Mutating an antibody Fv against a DUF4357 domain-containing protein

The starting design was an antibody Fv set against a largely loop-built surface of its target, a DUF4357 domain-containing protein from Bacilli. Every structure and binding outcome described here was computed, and none was measured. Residues are numbered sequentially along each chain, not by an antibody numbering scheme.

Target sequence: MGTLGHKVFENLTEVKTQIEKPETSYNEDKLLLYLKRKSRKSGITIEATCKQTNEGFVVLKGSHIETIDSESIPSGIKDIRKKSQVDVNGILQEDVLFRSPSYAAAFVVGGHANGLTEWKAENGKTLKEIEHIHESTE

Starting heavy and light chains: VH: EVQLVESGAEVVKPGASVKMSCKASGYTSAASVIHWIKQTPGQGLEWIGAIQFSRDQTSYTQKFKVKATLTSDKSSSTAYMQLSSLTSEDSAVYFCARTDPDYYGALAYWGQGTSVTVSS VL: DIVMTQSPASLTVSLGQRATISCRASKSLKLLPYNYLHWYQQRPGQPPKLLIYLASNLESGVPARFNGSGSGTDFTLNIHPVEEEDAATYYCQHSVNSVSTFGSGTKLEIK

Backbone model:
């Protein structure tokens, strides 16, 4: 349990080695989220996959990471992108954990992003829509 | 329409270096990746390395890490490969090929090849 | 480095029949949701040409008689019906990590 009740993530890059092998049981298809976005800077289509877990949002290896940072990119995201194992083809080689879906999206697109609208389930529903449905029925 | 135009054939002496070019025409993409492939006559394709224009990031097969040096000039959309300390084993056709992010490392565009002949 | 093994090294197929070419990787080429395996055709005296990317996606302009399948470590290229213009050498290639490799090639001849 967090000691102060407002425990924020400590270090995003430190967690990536902890999730190197969690290709866990596959009951989590509903937790897989997809991002697909055309980059204005590079003109390419970026596609990424993340898994929502109890610890946050894991951007999975195999995700395509935008290689051009926006000028307004948050410095923390810029630093994580520099340290991350992204190959010459822009393909992520290790899972990376984020406490926030917006940080996960920003890591992928190389700039500001709203994770509630950028991340979508396989059926096309945004993360915002998924969370809204649960709130409405409960 | 993307085209890759490679520099012309080279006949060089053992021990020399050669620098060949691969120019992308058509649209400019900072995220494009140029790959280099060796093919000795009558033999298969051998991957040498790749370079990404936007990040000047390179990758090499261990065999070529000393032999080959990849560079790029983003402003001219041109990638370069320098081969050093040439021997007769380096005589081959050298292709450049390009992938874009939508291809996930698949080589969608190929140059015509640069023939290098190392002879005394 | 990931070793890519193609079989057969060569085959001869009658016009109109099916050619089947296998590619096996020493490590899985699957990073969800994709298999990072690609197929190329090289006719004599020409550069290679992309046929199929991500195991099963047909490149624009490639005839539907080319079909790719497989997952993980085992992949297949099928050509049906085989036509005279298909006489070529076929290569698989992976892009699952920063160091790519090609298979040794399969030469297809038409009789």
């Amino acid at each position: 349990m967090g000691t102060l009740g407002h425990k924020v993530f400590e270090n995003l890059t430190e967690v990536k080695t902890q999730i190197e092998k969690p290709e866990t049981s596959y009951n989590e298809d509903k937790l897989l989220l997809y991002l697909k976005r055309k980059s204005r800077k590079s003109g390419i289509t970026i596609e990424a996959t993340c898994k929502q877990t109890n610890e946050g949002f894991v951007v999975l290896k195999g995700s395509h990471i935008e290689t051009i940072d926006s000028e307004s990119i948050p410095s923390g995201i810029k630093d994580i992108r520099k340290k991350s194992q992204v190959d010459v083809n822009g393909i992520l080689q290790e899972d990376v954990l984020f406490r926030s879906p917006s940080y996960a999206a920003a890591f992928v697109v190389g700039g500001h992003a709203n994770g509630l609208t950028e991340w979508k389930a396989e059926n096309g529903k945004t993360l915002k829509e998924i969370e809204h449905i649960h709130e409405s029925t409960e | 329409e993307v085209q890759l135009v490679e520099s012309g054939a080279e006949v060089v002496k053992p021990g020399a270096s050669v620098k060949m070019s691969c120019k992308a025409s058509g649209y400019t993409s900072a995220a494009s990746v140029i790959h280099w492939i060796k093919q000795t006559p009558g033999q298969g394709l051998e991957w040498i390395g790749a370079i990404q224009f936007s990040r000047d990031q390179t990758s090499y097969t261990q065999k070529f890490k000393v032999k080959a040096t990849l560079t790029s000039d983003k402003s001219s959309s041109t990638a370069y490969m320098q081969l050093s300390s040439l021997t007769s084993e380096d005589s081959a056709v050298y292709f450049c090929a390009r992938t874009d992010p939508d291809y996930y490392g698949a080589l969608a565009y190929w140059g015509q090849g640069t023939s290098v002949t190392v002879s005394s | 480095d990931i070793v890519m093994t193609q079989s057969p090294a060569s085959l001869t197929v009658s016009l109109g029949q099916r050619a089947t070419i296998s590619c096996r990787a020493s490590k899985s080429l699957k990073l969800l949701p994709y298999n990072y395996l690609h197929w190329y055709q090289q006719r004599p005296g020409q550069p290679p040409k992309l046929l199929i990317y991500l195991a099963s996606n047909l490149e624009s302009g490639v005839p539907a008689r080319f079909n790719g399948s497989g997952s993980g470590t085992d992949f297949t290229l099928n050509i049906h019906p085989v036509e005279e213009e298909d006489a070529a050498t076929y290569y698989c290639q992976h892009s699952v990590n920063s160091v790519s490799t090609f298979g040794s090639g399969t030469k297809l001849e038409i009789k």

Heavy-chain Val33, Ala50 and Gln57 lay against the target's Val88, while heavy-chain Gln52, Ser54 and Arg55 gathered around its Thr67. Heavy-chain His35 and Gln57 hydrogen-bonded to the target's Asn89 and Val86 backbone, respectively, and CDR-H3 rested on the target's Ile44 and His64. Light-chain CDR-L1 covered the target's Lys61, Gly62 and Ile91, with light-chain Tyr34 hydrogen-bonded to the target's Glu47, and CDR-L3 reached the target's Gln93. Each variant was compared with the parent, meaning the best design up to that point.

The first variant combined heavy-chain Ala31Arg with light-chain Leu31Ile. The alanine had only grazed the target's Thr67, whereas the leucine had rested on its Lys61 and Gly62. Predicted binding was far weaker, and the complex could not be modelled reliably. Either the long, charged arginine or the reshaped light-chain side chain might have been responsible.

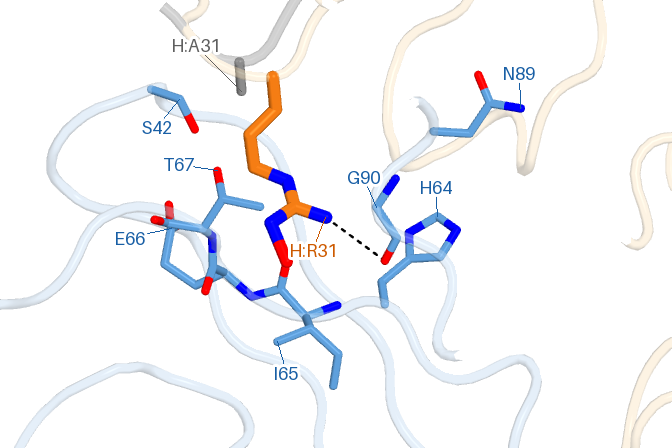
Heavy-chain Ala31Arg near the target's Ser42, His64 and Thr67, with the old side chain in gray, the new one in orange and target residues in blue. Here and below, any dashes link polar atoms that lie close in one sampled model; the text counts only contacts that most of the models share.

Heavy-chain Ser54Phe/Asp102Tyr replaced a serine that hydrogen-bonded to the target's Thr67 and an aspartate at the fringe of its Ile44, Thr45 and His64. The variant ranked far worse, with no dependable binding geometry. Aromatic rings may have been too bulky for one or both sites, and phenylalanine could not supply the serine's hydroxyl.

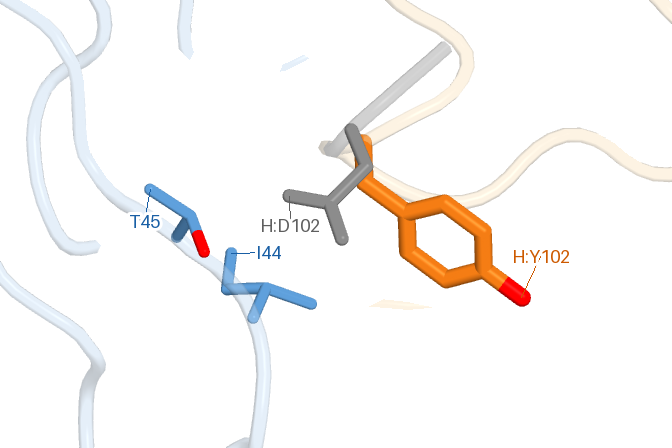
Heavy-chain Asp102Tyr with the target's Ile44 and Thr45.

Heavy-chain Pro101Arg was paired with light-chain Tyr36Phe. The proline had lain against the target's Ile44 and His64, and the tyrosine had touched its Ile91 and hydrogen-bonded to its Gly62 backbone. Predicted affinity was about the same. Arginine still met Ile44 and phenylalanine still met Ile91, while heavy-chain Ser59, Asp102 and Tyr104 settled against the target's Val88, Thr45 and Ile91, respectively. This extra packing may have offset the lost hydrogen bond and His64 contact.

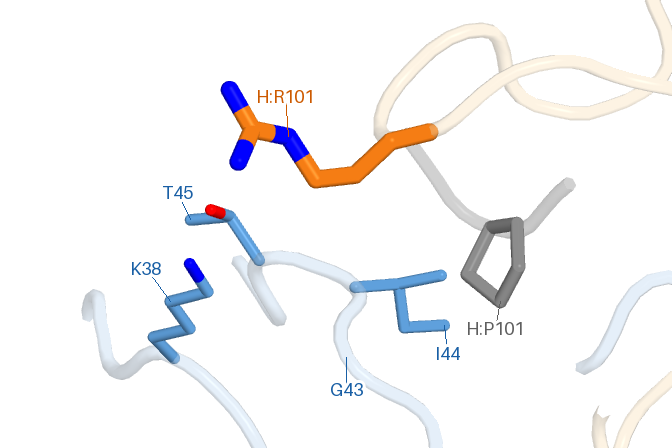
Heavy-chain Pro101Arg near the target's Lys38, Gly43, Ile44 and Thr45, with the old binder superimposed on the new pose.

In heavy-chain Gln52His/Asp102His, the outgoing glutamine had both touched and hydrogen-bonded to the target's Thr67, and the aspartate had made only glancing contacts. The pair was predicted to be harmless but brought no gain. His52 reproduced the glutamine's interactions, as a ring with polar nitrogens can, and His102 leaned on the target's Ile44.

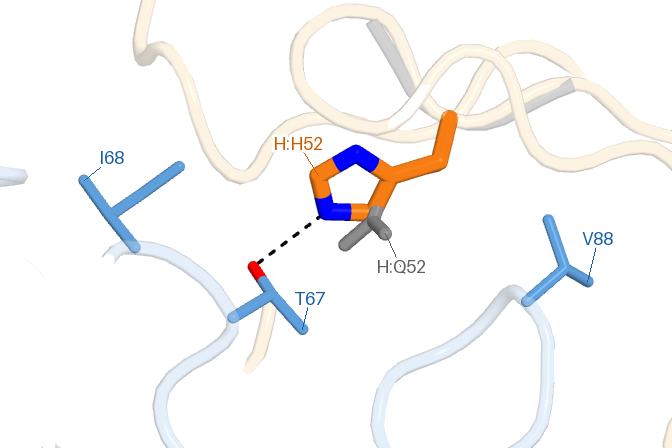
Heavy-chain Gln52His beside the target's Thr67, Ile68 and Val88.

Heavy-chain Ser59Ile changed a residue that just brushed the target's Val88. This single mutation came out far behind in the prediction and left the binder's placement uncertain. Isoleucine might seem a natural partner for valine, but other binder residues already surrounded Val88, and there may have been no room for a branched side chain.

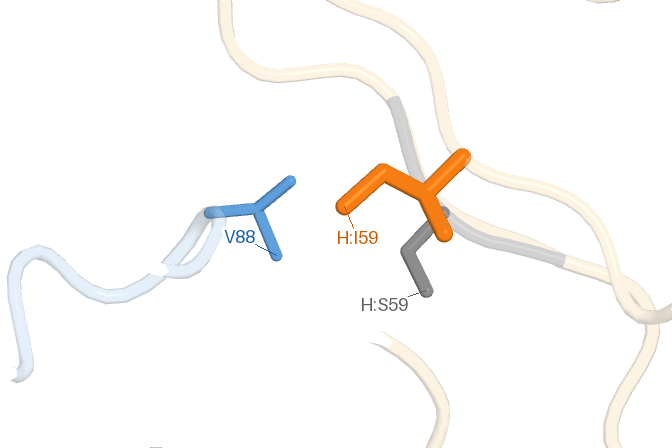
Heavy-chain Ser59Ile next to the target's Val88.

Heavy-chain Pro101Leu, on its own, replaced the proline resting on the target's Ile44 and His64. Predicted affinity was lower, and no trustworthy complex emerged. Loss of the rigid proline ring was not a sufficient explanation, since the variant carrying arginine here had held its rank. The cause remained unclear.

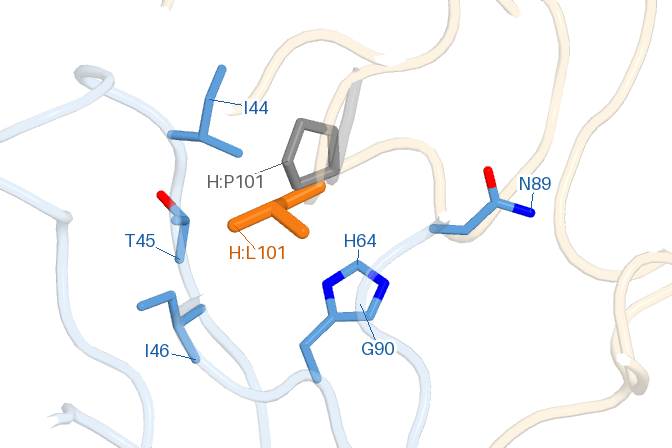
Heavy-chain Pro101Leu among the target's Ile44, Thr45, Ile46 and His64.

Heavy-chain Thr99Glu and light-chain Leu32Arg altered residues with only faint contacts, the threonine to the target's Asn89 and the leucine to its Lys61 and Gly62. The variant drew level with the parent in the prediction. The glutamate stayed marginal, and the arginine hydrogen-bonded to the target's Tyr34. Heavy-chain Pro101 reached the target's Gly43, and heavy-chain Asp102 gained a salt bridge to its Lys38 and a hydrogen bond to its Thr45. Polar groups must shed water to pair up, which may be why these additions yielded no net benefit.

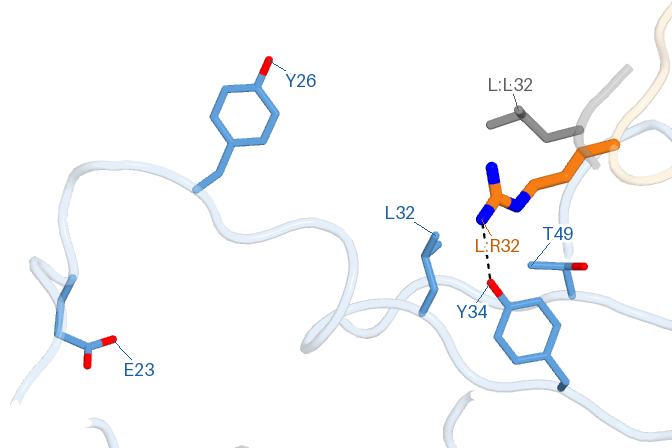
Light-chain Leu32Arg near the target's Glu23, Tyr26, Tyr34 and Thr49.

Heavy-chain Arg55Met/Pro101Leu changed the arginine lying against the target's Thr67 together with the proline on its Ile44 and His64. The pair was predicted to be very harmful, and its docking was unreliable. Because Pro101Leu alone had cost less on the same parent, losing the arginine probably added to the damage, although Arg55Met was not tested separately.

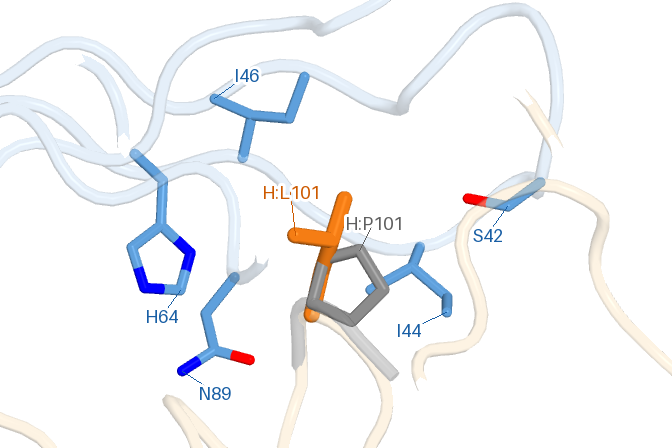
Heavy-chain Pro101Leu near the target's Ser42, Ile44 and His64.

Light-chain Leu31Ile was then tested alone, at the leucine covering the target's Lys61 and Gly62. It ranked far worse, without a well-defined complex. Isoleucine branches closer to the backbone than leucine, and that shape may have fitted poorly against the target's loop. This mutation was enough to account for the first variant's result, leaving the effect of heavy-chain Ala31Arg unknown.

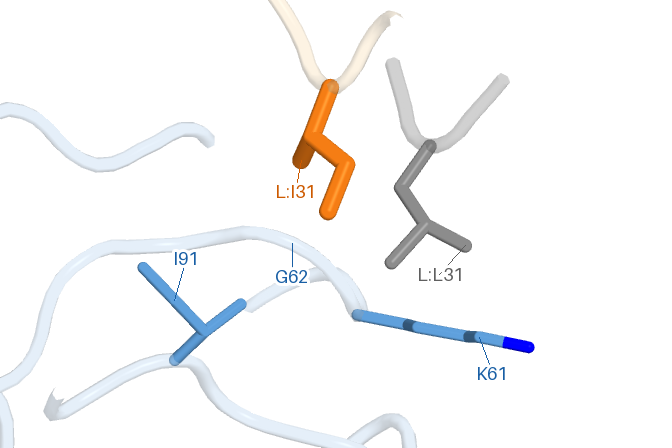
Light-chain Leu31Ile with the target's Lys61, Gly62 and Ile91.

Heavy-chain Gln52Asn/Tyr104Arg shortened the glutamine bonded to the target's Thr67 and replaced the tyrosine lying on its His64. Predicted binding was stronger, and this variant became the parent. Asn52 hydrogen-bonded to the target's Val88 backbone instead, and heavy-chain Ser59 closed in on the same valine. Arg104 hydrogen-bonded to the backbone of the target's Glu47 and Gly62 and lay against its Ile91. Arginine's long stem and hydrogen-donating tip plausibly suited this mix of nonpolar surface and backbone carbonyls, but the gain could not be assigned to either mutation.

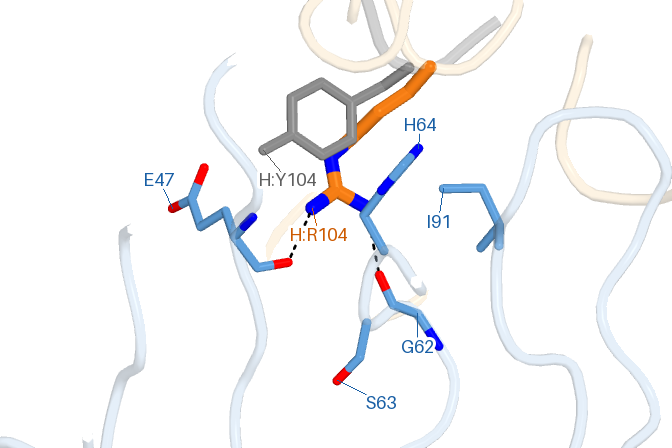
Heavy-chain Tyr104Arg among the target's Glu47, Gly62, His64 and Ile91.

Light-chain Pro33Lys changed a CDR-L1 residue that had no consistent contact with the target. The variant came out far ahead in the prediction and was carried forward as the parent. Lys33 formed a salt bridge with the target's Glu47. Heavy-chain Asp102 gained a hydrogen bond to the target's Thr45 backbone, heavy-chain Arg104 met its His64, and light-chain Leu32 met its Leu60. Meanwhile, heavy-chain His35 lost its bond to the target's Asn89, and heavy-chain Ala50 and Ser59 drew away from its Val88. Charge pairing was the likeliest source of the gain, perhaps helped by a loop freed from proline's constraint.

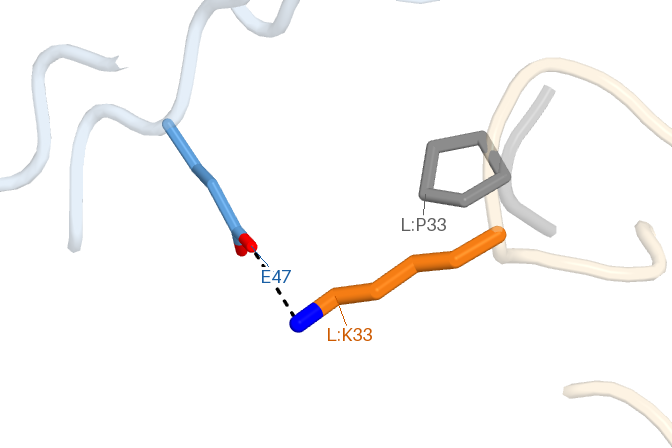
Light-chain Pro33Lys and the target's Glu47.

On this parent, heavy-chain Pro101Leu was joined by light-chain Val96Ala. The proline had rested on the target's Ile44, and the valine had hydrogen-bonded through its own backbone to the target's Gln93. Predicted affinity hardly moved. Alanine kept that bond, which needed no particular side chain, and leucine only skimmed the target's Ser42 and His64. The earlier cost of Pro101Leu thus depended on context, possibly because the interface was now better anchored elsewhere.

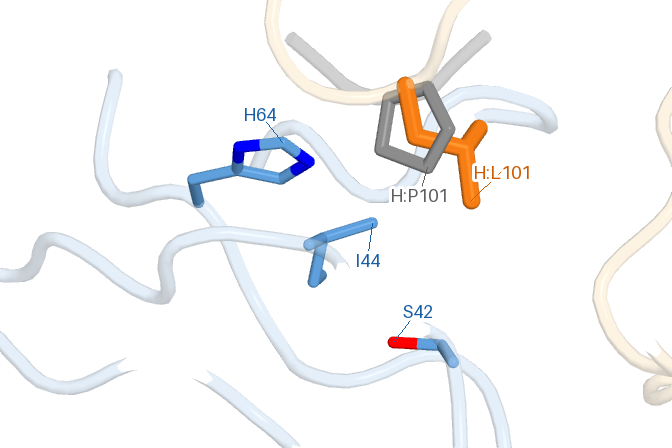
Heavy-chain Pro101Leu beside the target's Ser42, Ile44 and His64.

Heavy-chain Thr28Asn came with light-chain Ser98Pro. The threonine had made no lasting target contact, and the serine had lightly touched the target's Asp87. The variant ranked alongside the parent. Asn28 hydrogen-bonded to the backbone of the target's Lys41 and Ser42, and Pro98 lay against its Asp87 and Gln93. Heavy-chain Ser29, however, lost its own bond to Ser42, so the change may have amounted largely to an exchange of partners.

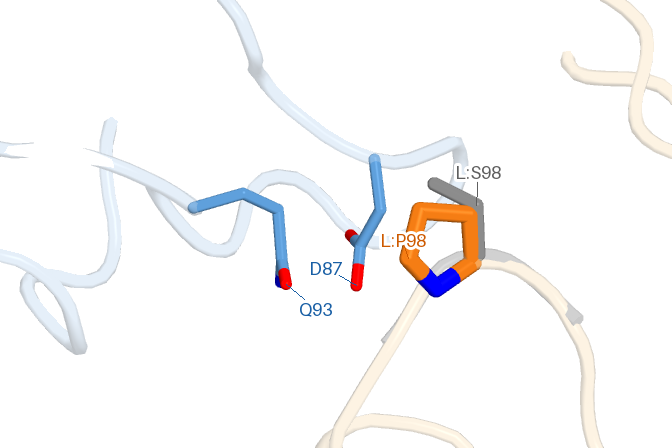
Light-chain Ser98Pro with the target's Asp87 and Gln93.

Heavy-chain Ala31Gln/Ser54Met enlarged an alanine at the edge of the target's Ser42, Ile44 and Thr67, and a serine now only loosely touching its Thr67 and Ile68. Predicted binding was essentially unchanged. Gln31 pressed against the alanine's former neighbors and hydrogen-bonded to Thr67, while Met54 rested on Ile68. Heavy-chain Asp102 lost its bond to the target's Thr45 backbone, which may have cancelled any benefit.

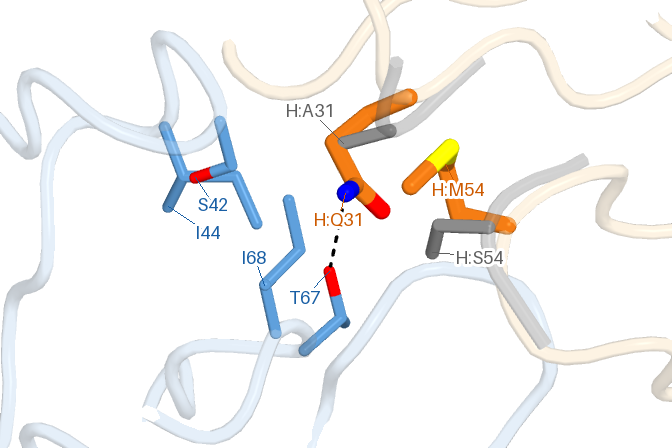
Heavy-chain Ala31Gln/Ser54Met near the target's Ser42, Ile44, Thr67 and Ile68.

Heavy-chain Ser54Asp with light-chain Leu32Tyr changed that same serine and the leucine now lying on the target's Leu60 and Gly62. Predicted affinity was much lower. Asp54 sat against the target's Ile68, Tyr32 lay on the target's Tyr34 and Thr49 instead of the leucine's partners, and heavy-chain Arg104 gained a hydrogen bond to the target's Gly62 backbone. Placing a charge against a nonpolar side chain may have been costly, as may giving up the Leu60 contact, but the two effects were not separated.

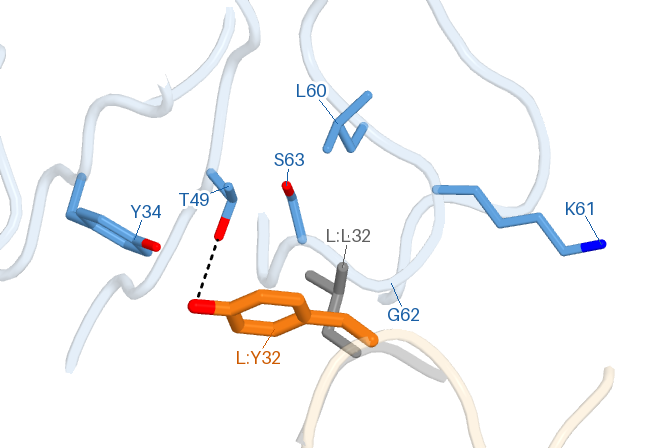
Light-chain Leu32Tyr near the target's Tyr34, Thr49, Leu60 and Gly62.

The best design overall carried heavy-chain Gln52Asn/Tyr104Arg and light-chain Pro33Lys. Its complex was modelled with confidence, and its predicted binding was far stronger than that of the starting design.

Final heavy and light chains: VH: EVQLVESGAEVVKPGASVKMSCKASGYTSAASVIHWIKQTPGQGLEWIGAINFSRDQTSYTQKFKVKATLTSDKSSSTAYMQLSSLTSEDSAVYFCARTDPDYRGALAYWGQGTSVTVSS VL: DIVMTQSPASLTVSLGQRATISCRASKSLKLLKYNYLHWYQQRPGQPPKLLIYLASNLESGVPARFNGSGSGTDFTLNIHPVEEEDAATYYCQHSVNSVSTFGSGTKLEIK

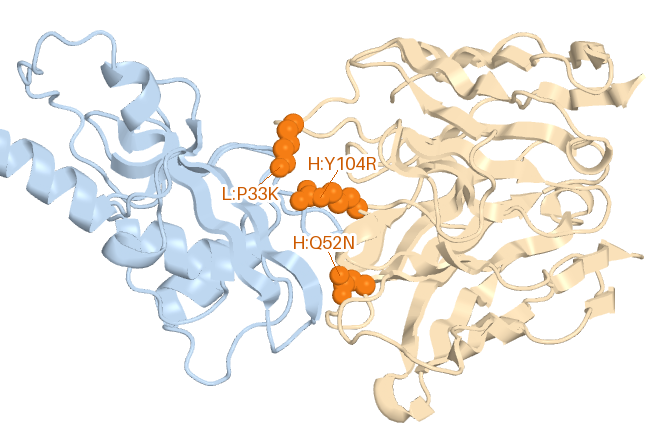
The whole final complex, with the target in pale blue, the binder in pale orange and the side chains that differ from the start as orange spheres.

Above all, the predictions favored positive charge around the target's Glu47. In the best design, light-chain Lys33 and heavy-chain Arg104 formed salt bridges to it, and light-chain Tyr34 added a hydrogen bond. Nearby, they favored leucine at light-chain 31 over the target's Lys61 and Gly62, with light-chain Leu32 on its Leu60 and an aromatic ring at light-chain 36 on its Ile91. Around the target's Val88, the favored arrangement was compact heavy-chain Val33 with the amides of heavy-chain Asn52 and Gln57 bonding to the target's backbone, while heavy-chain Arg55 covered the target's Thr67.

The predictions argued against isoleucine at light-chain 31 or heavy-chain 59 and, depending on the parent, leucine at heavy-chain 101. Phenylalanine or aspartate at heavy-chain 54, methionine at heavy-chain 55, and tyrosine at heavy-chain 102 or light-chain 32 were suspect, though tested only in pairs. Extra contacts around the rim of the site did not by themselves raise predicted affinity.